# Tuning a helical minibinder against a Streptomyces DUF664 protein

The target is a DUF664 domain-containing protein from Streptomyces, possibly a single domain of it. Its binding site is a largely helical surface, rich in aromatic and aliphatic side chains and bordered by loops.

Target sequence: MLEAWLDFHRATLALKCSGLNDDQLRLAAASPSSMTLLGLVQHLTEVERNWFQRVFAGQDVPPVFGENNIDGYVLRPDRGLDEALAVWQAEVARGRELIADASLEYARHNGHADLIREQIDGVTGA

Starting minibinder, 64 residues: MSKKEKLKMVVIEMQKDSLSAYYEAFAIAGAINGKTPEESEADYLVYEKRANELFAMLLEEIDS

Computed backbone of the complex, before any changes:
């Protein structure tokens, strides 16, 4: 269920940005909010880093979009959707690695090499 | 805190962060695409219902 739930949120983000140009992605279209779709892509990338790298894995990592952009809302004229999606996909891939490593580490603490192999080879959930 | 309890805490907080962000994303994308605020909110509520259904299944699996 974890991957299905994550993939649902991640696919929704990609769909909302699909087919829009750079001006549209930077548009604060929902007055009175100053929020933009590009700002939300950057923000959700920071959300992924915070919860998987910092909180779950206990890693001391900087914000993805800079120390003065902790929540990811600050946009740069030279950084558009292509860069933001590439960075977001890298965070997604890193989060998957950390979850997989934790599952393997848990199996080792609980014991047997055969158990580790079963978890890798196709036992899902847990 | 166990890995299971830590995962549960993380996914609870991620769900809250995601729903808040996507409420705004639906409003913005809807406005760009010529939807009324009411149409955008209706679309968000469909997304929210599905997100909450998947989340409930995830919590049951974690707790099992």
């Amino acid at each position: 269920m974890l991957e299905a739930w994550l993939d649902f949120h991640r696919a929704t983000l990609a769909l909302k940005c699909s087919g829009l140009n750079d001006d549209q992605l930077r548009l604060a279209a929902a007055s009175p909010s100053s929020m933009t779709l590009l700002g939300l892509v950057q923000h959700l990338t920071e959300v992924e880093r915070n919860w998987f790298q910092r909180v779950f894995a206990g890693q001391d990592v900087p914000p993805v979009f800079g120390e003065n952009n902790i929540d990811g809302y600050v946009l740069r004229p030279d950084r558009g959707l292509d860069e933001a999606l590439a960075v977001w996909q890298a965070e997604v891939a890193r989060g998957r690695e950390l979850i997989a490593d934790a599952s393997l580490e848990y199996a080792r603490h609980n014991g047997h090499a055969d158990l580790i192999r079963e978890q890798i080879d196709g036992v899902t959930g847990a | 805190m166990s890995k299971k309890e830590k995962l549960k805490m993380v996914v609870i907080e991620m769900q809250k962060d995601s729903l808040s962000a996507y409420y705004e994303a639906f409003a913005i994308a809807g406005a760009i695409n010529g939807k009324t605020p009411e149409e955008s909110e209706a679309d968000y509520l469909v997304y929210e219902k599905r997100a909450n259904e998947l989340f409930a299944m995830l919590l049951e699996e974690i707790d099992s």

The binder's first helix runs from target W51, F52 and F56, past L44 and L13, to the loop carrying A29 and M35. Its second helix lies along target M1, W5 and F8. All structures and binding outcomes here are computer predictions, not measurements. Each candidate is made from the current lead, initially the starting design, and compared with it.

## 1. A25L/I28F

In the binder's first helix, A25 only grazes target L37 and L40, while I28 rests against target M35, T36 and L37. The pair of substitutions is predicted to destabilize the complex severely. The leucine reaches target L13, K16 and L37, and the phenylalanine adds A29 and L40. However, binder E24 loses its hydrogen bond to target S33, and binder A31 and I32 leave target A29. The added bulk probably pushes the helix off the loop.

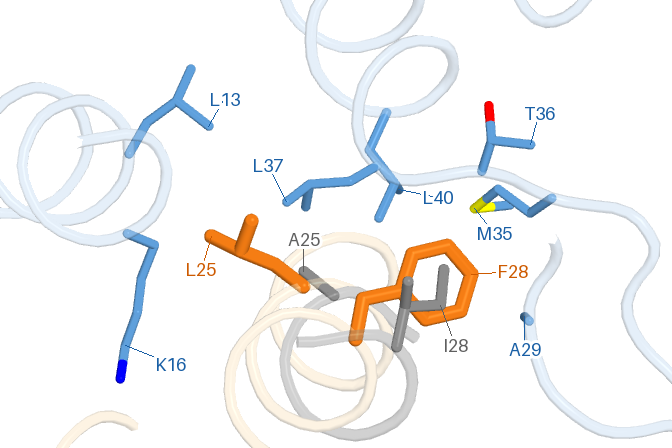
Binder A25L/I28F near target L13, K16, M35 and L37, with old side chains gray, new ones orange and target residues blue. Throughout, dashed lines are the polar contacts of just the one model drawn; a bond that most other predictions lack is treated as absent in the text.

## 2. K6M/Y47F

Binder K6 touches target F56 and hydrogen-bonds to the V55 backbone; binder Y47 lies against target F8 and T12 and hydrogen-bonds to H9. The predicted effect is neutral. Both replacements keep the packing and give up the hydrogen bonds, which may be dispensable, although binder K3 could be compensating through a new bond to the target F56 backbone.

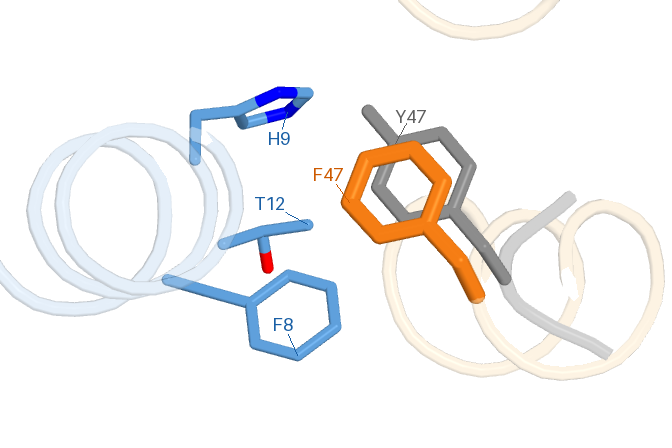
Binder Y47F beside target F8, H9 and T12.

## 3. L58F

Late in the binder's second helix, L58 contacts target M1, L2 and W5. The calculation has no real preference for phenylalanine here. The ring keeps target L2 and W5 but leaves M1, and binder E61 loses its bond to that residue's backbone. New contacts elsewhere, with target A4 and E48, may balance the losses.

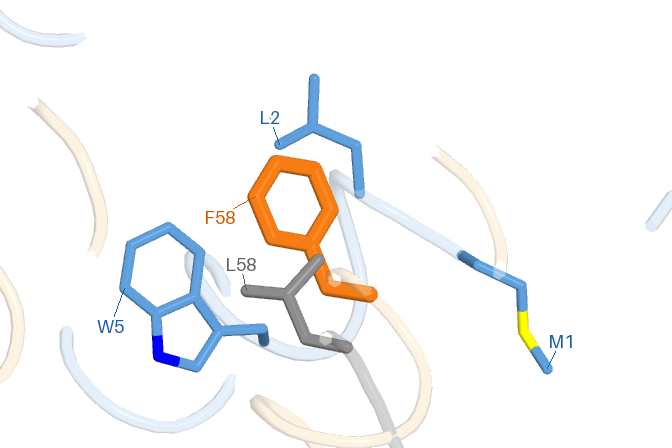
Binder L58F with target M1, L2 and W5.

## 4. Q15Y/E61Y

Binder Q15 hydrogen-bonds to target W5 and H9, and binder E61 to the target M1 backbone. This candidate is expected to bind about as well as the current lead. The tyrosines touch the same partners without those bonds, and the binder A51 backbone gains a bond to target W5. Aromatic packing may be standing in for the lost polar contacts.

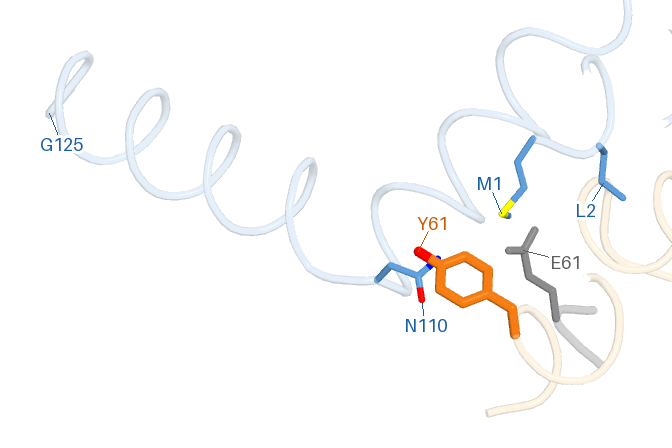
Binder E61Y with target M1, L2, N110 and G125.

## 5. I32P/L58V

Binder I32, at the end of the first helix, meets target L20, Q24 and A29, while binder L58 covers target M1, L2 and W5. Predicted binding hardly moves. Valine retains the leucine's partners, whereas proline keeps only target L20. Proline usually disrupts helices, but may do little harm so near the end of one.

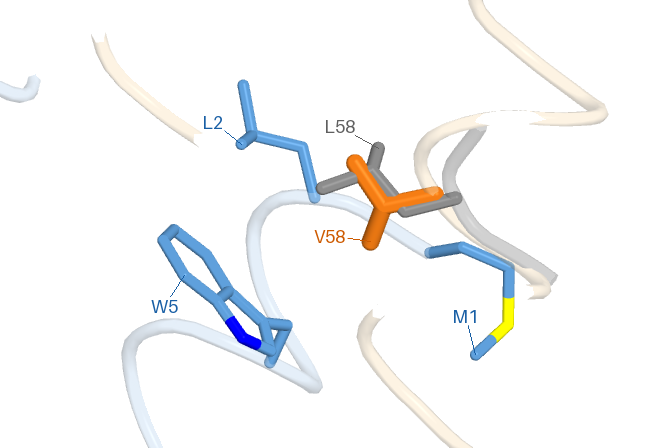
Binder L58V next to target M1, L2 and W5.

## 6. R50K

R50, in the binder's second helix, leans on target F8. Lysine is predicted to leave the stability of the complex unchanged. It touches the same ring, suggesting that the contact depends on the aliphatic stem both side chains share.

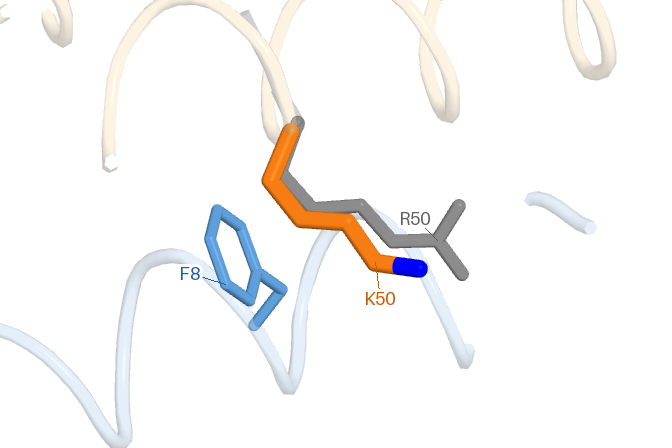
Binder R50K beside target F8.

## 7. V11L/F55L

Binder V11 and F55 approach target W5 from the first and second helices, respectively. This candidate is predicted to bind better and becomes the current lead. Both leucines still touch W5, while binder M14 gains contact with target E48 and binder D17 settles against target W51. Redistributing bulk around W5 may seat the first helix more snugly, though neither substitution can be credited alone.

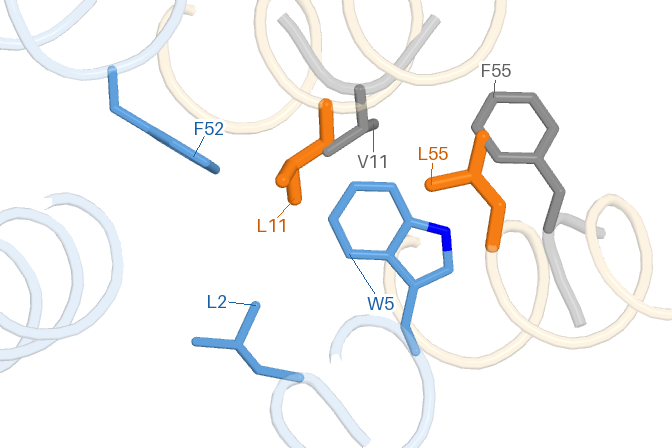
Binder V11L/F55L with target L2, W5 and F52.

## 8. L55M

The binder's newly installed L55 contacts target W5. Methionine is neither favored nor disfavored by the calculation, so leucine stays. The W5 contact persists, and the only loss is distant, between binder E24 and target M35. Either hydrophobic side chain appears to fit.

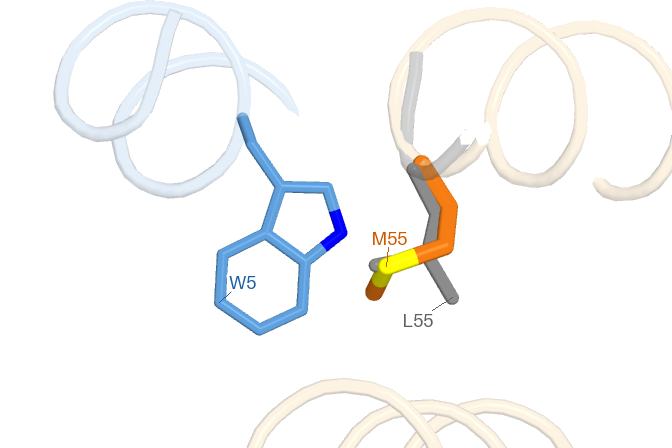
Binder L55M beside target W5.

## 9. M14V/A51L

Binder M14 sits among target W5, E48, W51 and F52, and binder A51 faces target F8. The predicted effect is negligible. Valine keeps the aromatic partners but loses E48, while leucine extends to target W5 and H9. Target H9 also trades a hydrogen bond with binder Q15 for one with binder Y22. Growth on one helix may offset shrinkage on the other.

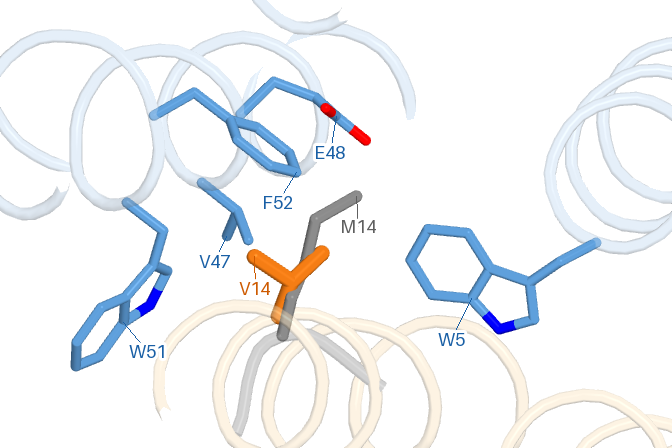
Binder M14V among target W5, V47, E48, W51 and F52.

## 10. I28T/I32K

Binder I28 lies along target M35, T36 and L37, and binder I32 against target L20, Q24 and A29. The result is expected to be a much weaker binder. Threonine holds only L37; lysine keeps A29 and bonds to the Q24 backbone but abandons L20. The new hydrogen bond probably cannot repay the lost hydrophobic cover. Because proline was tolerated at binder position 32, losing that isoleucine is unlikely to be the whole explanation.

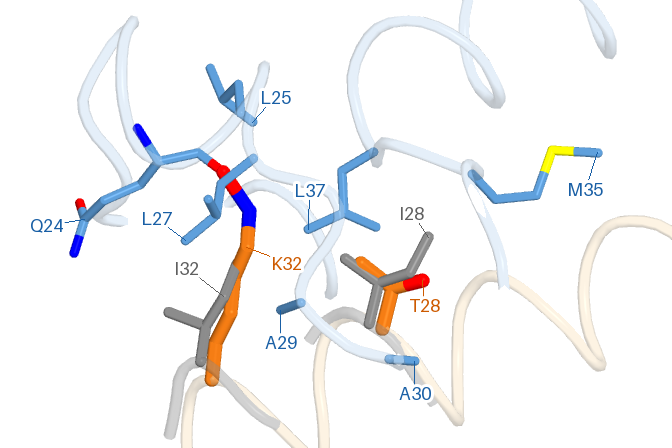
Binder I28T/I32K near target Q24, A29, M35 and L37.

## 11. E13A/Y47F

Binder E13 flanks target W51, while binder Y47 contacts target F8, H9 and T12, hydrogen-bonding to the histidine. The candidate is predicted to bind much like the current lead. Alanine still reaches W51, and phenylalanine retains F8 and T12. Neither the carboxylate nor the hydroxyl seems essential, the latter in agreement with candidate 2.

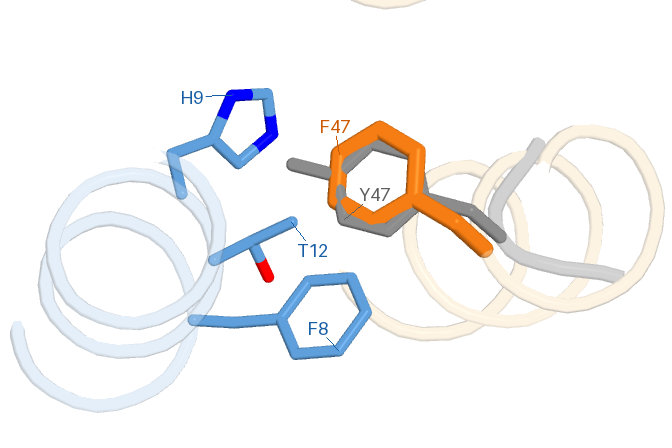
Binder Y47F with target F8, H9 and T12.

## 12. A21R

Midway along the binder's first helix, A21 touches target L44. Arginine makes no appreciable difference to predicted binding. It reaches target L40 and H43 and hydrogen-bonds to Y73, but some packing at target F8, H9 and W51 is lost, and binder K35 approaches the like-charged target K16. These changes plausibly cancel.

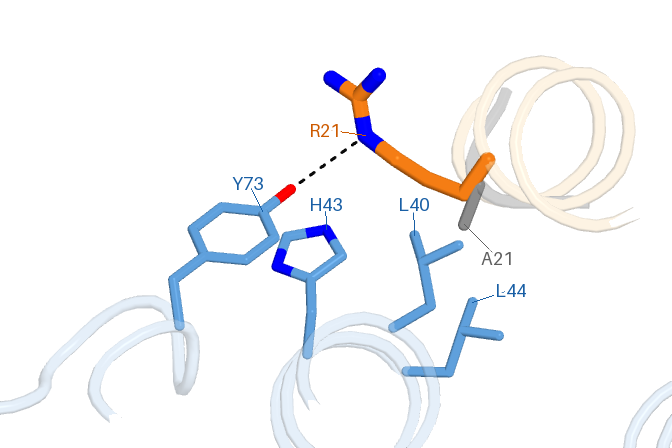
Binder A21R among target L40, H43, L44 and Y73.

## 13. L11K/Y22I/I32K

Binder L11 contacts target W5, and binder I32 contacts target L20, Q24 and A29. Between them, binder Y22 spans target H9, T12, L13 and L44 and bonds to the H9 backbone. The calculation strongly disfavors this combination. Binder K11 lies against target L2 and W5, binder I22 keeps only T12 and L13, and binder K32 scarcely reaches the target. Placing charges beside hydrophobic patches is a likely cost. I32K also appeared in candidate 10, which makes it a suspect, although neither candidate isolates it.

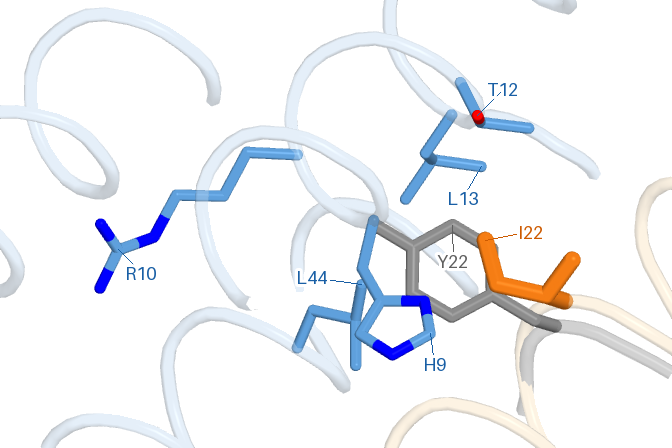
Binder Y22I near target H9, T12, L13 and L44.

## 14. V10Q/F26D

Binder V10 nestles among target W51, F52, V55 and F56, and binder F26 covers target T12 and K16. The predicted effect is strongly negative. Glutamine retains only W51 and V55, and binder K6 loses its hold on target V55 and F56. The aspartate forms a salt bridge with K16 but leaves T12. That ion pair apparently cannot make up for turning well-separated hydrophobic anchors polar, though the blame cannot be divided between them.

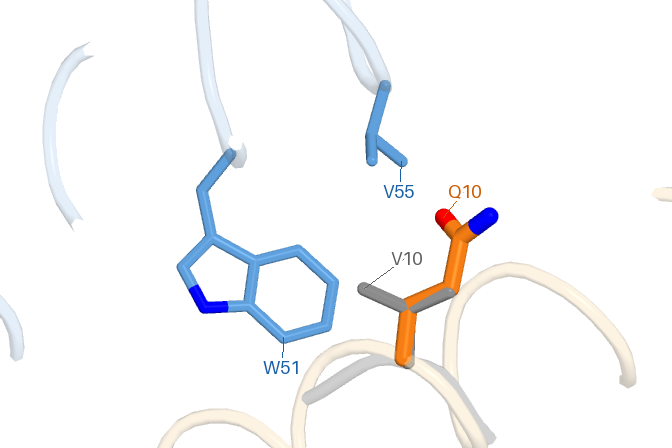
Binder V10Q with target W51 and V55, the old binder superimposed on the new pose.

## 15. S18Y

S18, in the middle of the binder's first helix, makes only glancing contact with target L44 and V47. Tyrosine is predicted to stabilize the complex and is carried forward. Its ring fits among target H9, L44, V47 and E48, and it hydrogen-bonds to E48 and W88. Here the gain belongs to a single substitution, which probably fills a space that serine left empty while offering a hydroxyl to the polar groups lining it.

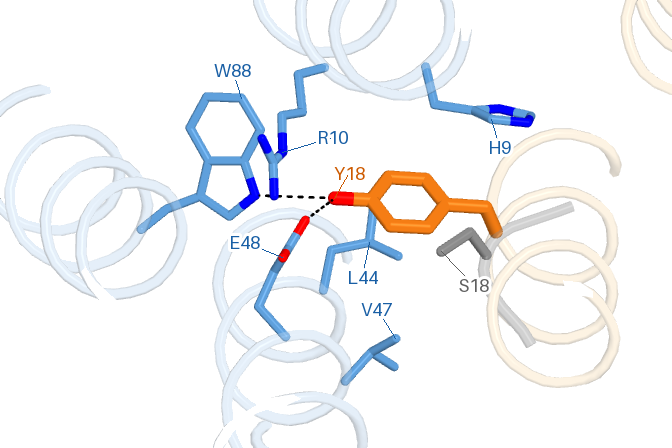
Binder S18Y among target H9, L44, V47, E48 and W88.

## 16. L11A/Y22M/A29K

In the current lead, binder L11 touches target L2 and W5. Binder Y22 contacts target H9, T12, L13 and L44, bonding to the H9 and L13 backbones, while binder A29 only brushes target K16 and L37. This candidate is expected to be a stronger binder and takes over as the current lead.

Alanine keeps W5 and methionine keeps T12 and L13. The lysine lies along target K16 and L20 and hydrogen-bonds to the backbones of target L15, K16 and S18. A target helix ends there, and its exposed carbonyls should suit a positive charge. That is an attractive explanation, but the other substitutions may contribute too.

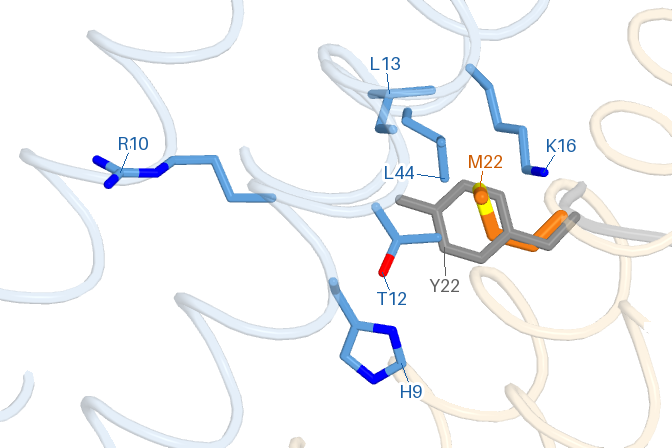
Binder Y22M near target H9, T12, L13, K16 and L44.

## 17. L55M/L58F

Binder L55 contacts target W5, and binder L58 contacts target M1, L2 and W5. The pair is favored by the calculation, and both substitutions are kept. Methionine stays on W5 and phenylalanine on L2 and W5. In the first helix, binder M14, Y18 and L19 gain contacts with target V47, L6 and H9, respectively, while binder Q15 loses its bond to W5. Each substitution was neutral alone in an earlier design, so the benefit may depend on their pairing or on intervening changes, such as the smaller binder A11 beside the same tryptophan.

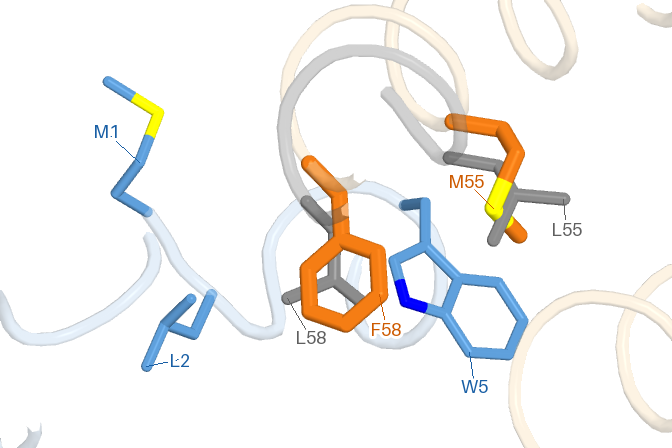
Binder L55M/L58F with target M1, L2 and W5.

## 18. A21S

Binder A21 still rests against target L44. With serine, predicted binding is essentially the same, and the current lead stands. The contact survives and the hydroxyl finds no hydrogen-bond partner on the target. Together with the arginine result, this suggests a permissive position.

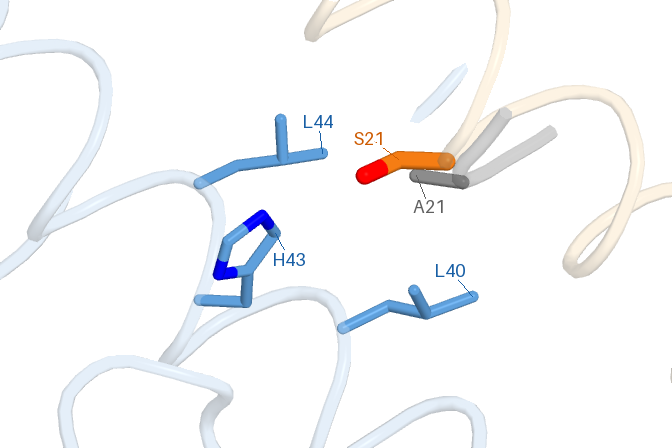
Binder A21S beside target L40, H43 and L44.

## The final design and what the target wants

Candidate 17 is the best overall and is predicted to bind far better than the starting design, with a confidently modelled interface. Its net substitutions are V11A/S18Y/Y22M/A29K/F55M/L58F.

Final sequence: MSKKEKLKMVAIEMQKDYLSAMYEAFAIKGAINGKTPEESEADYLVYEKRANELMAMFLEEIDS

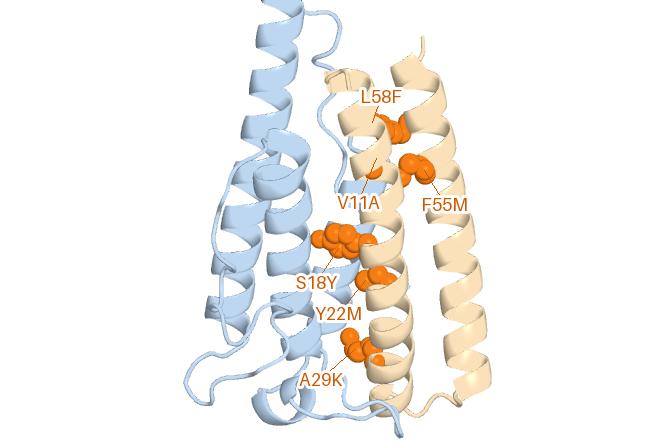
The final complex, with the target pale blue, the binder pale orange and side chains that differ from the start as orange spheres.

The predictions favor a long hydrophobic face on the binder's first helix, with polar groups that add to its packing. The clearest case is tyrosine at binder position 18, which lies against target H9 and L44 while bonding to E48 and W88. Binder V10 and M14 cover the aromatic cluster around target W51, and binder F26, I28 and I32 cover target K16 and the region around the loop. Lysine at binder position 29, reaching the target backbone, is favored in company with alanine at 11 and methionine at 22.

On the second helix, the calculation favors hydrophobic side chains around target W5, best as binder M55 with F58, and these are worth varying together with position 11. Either tyrosine or phenylalanine serves at binder position 47, and positions 6, 13, 15, 21, 50 and 61 tolerate the replacements tried.

The predictions disfavor enlarging binder positions 25 and 28 together, as well as combinations that put polar or charged residues at the hydrophobic anchors 10, 26, 28 and 32, even when these gain a hydrogen bond or salt bridge.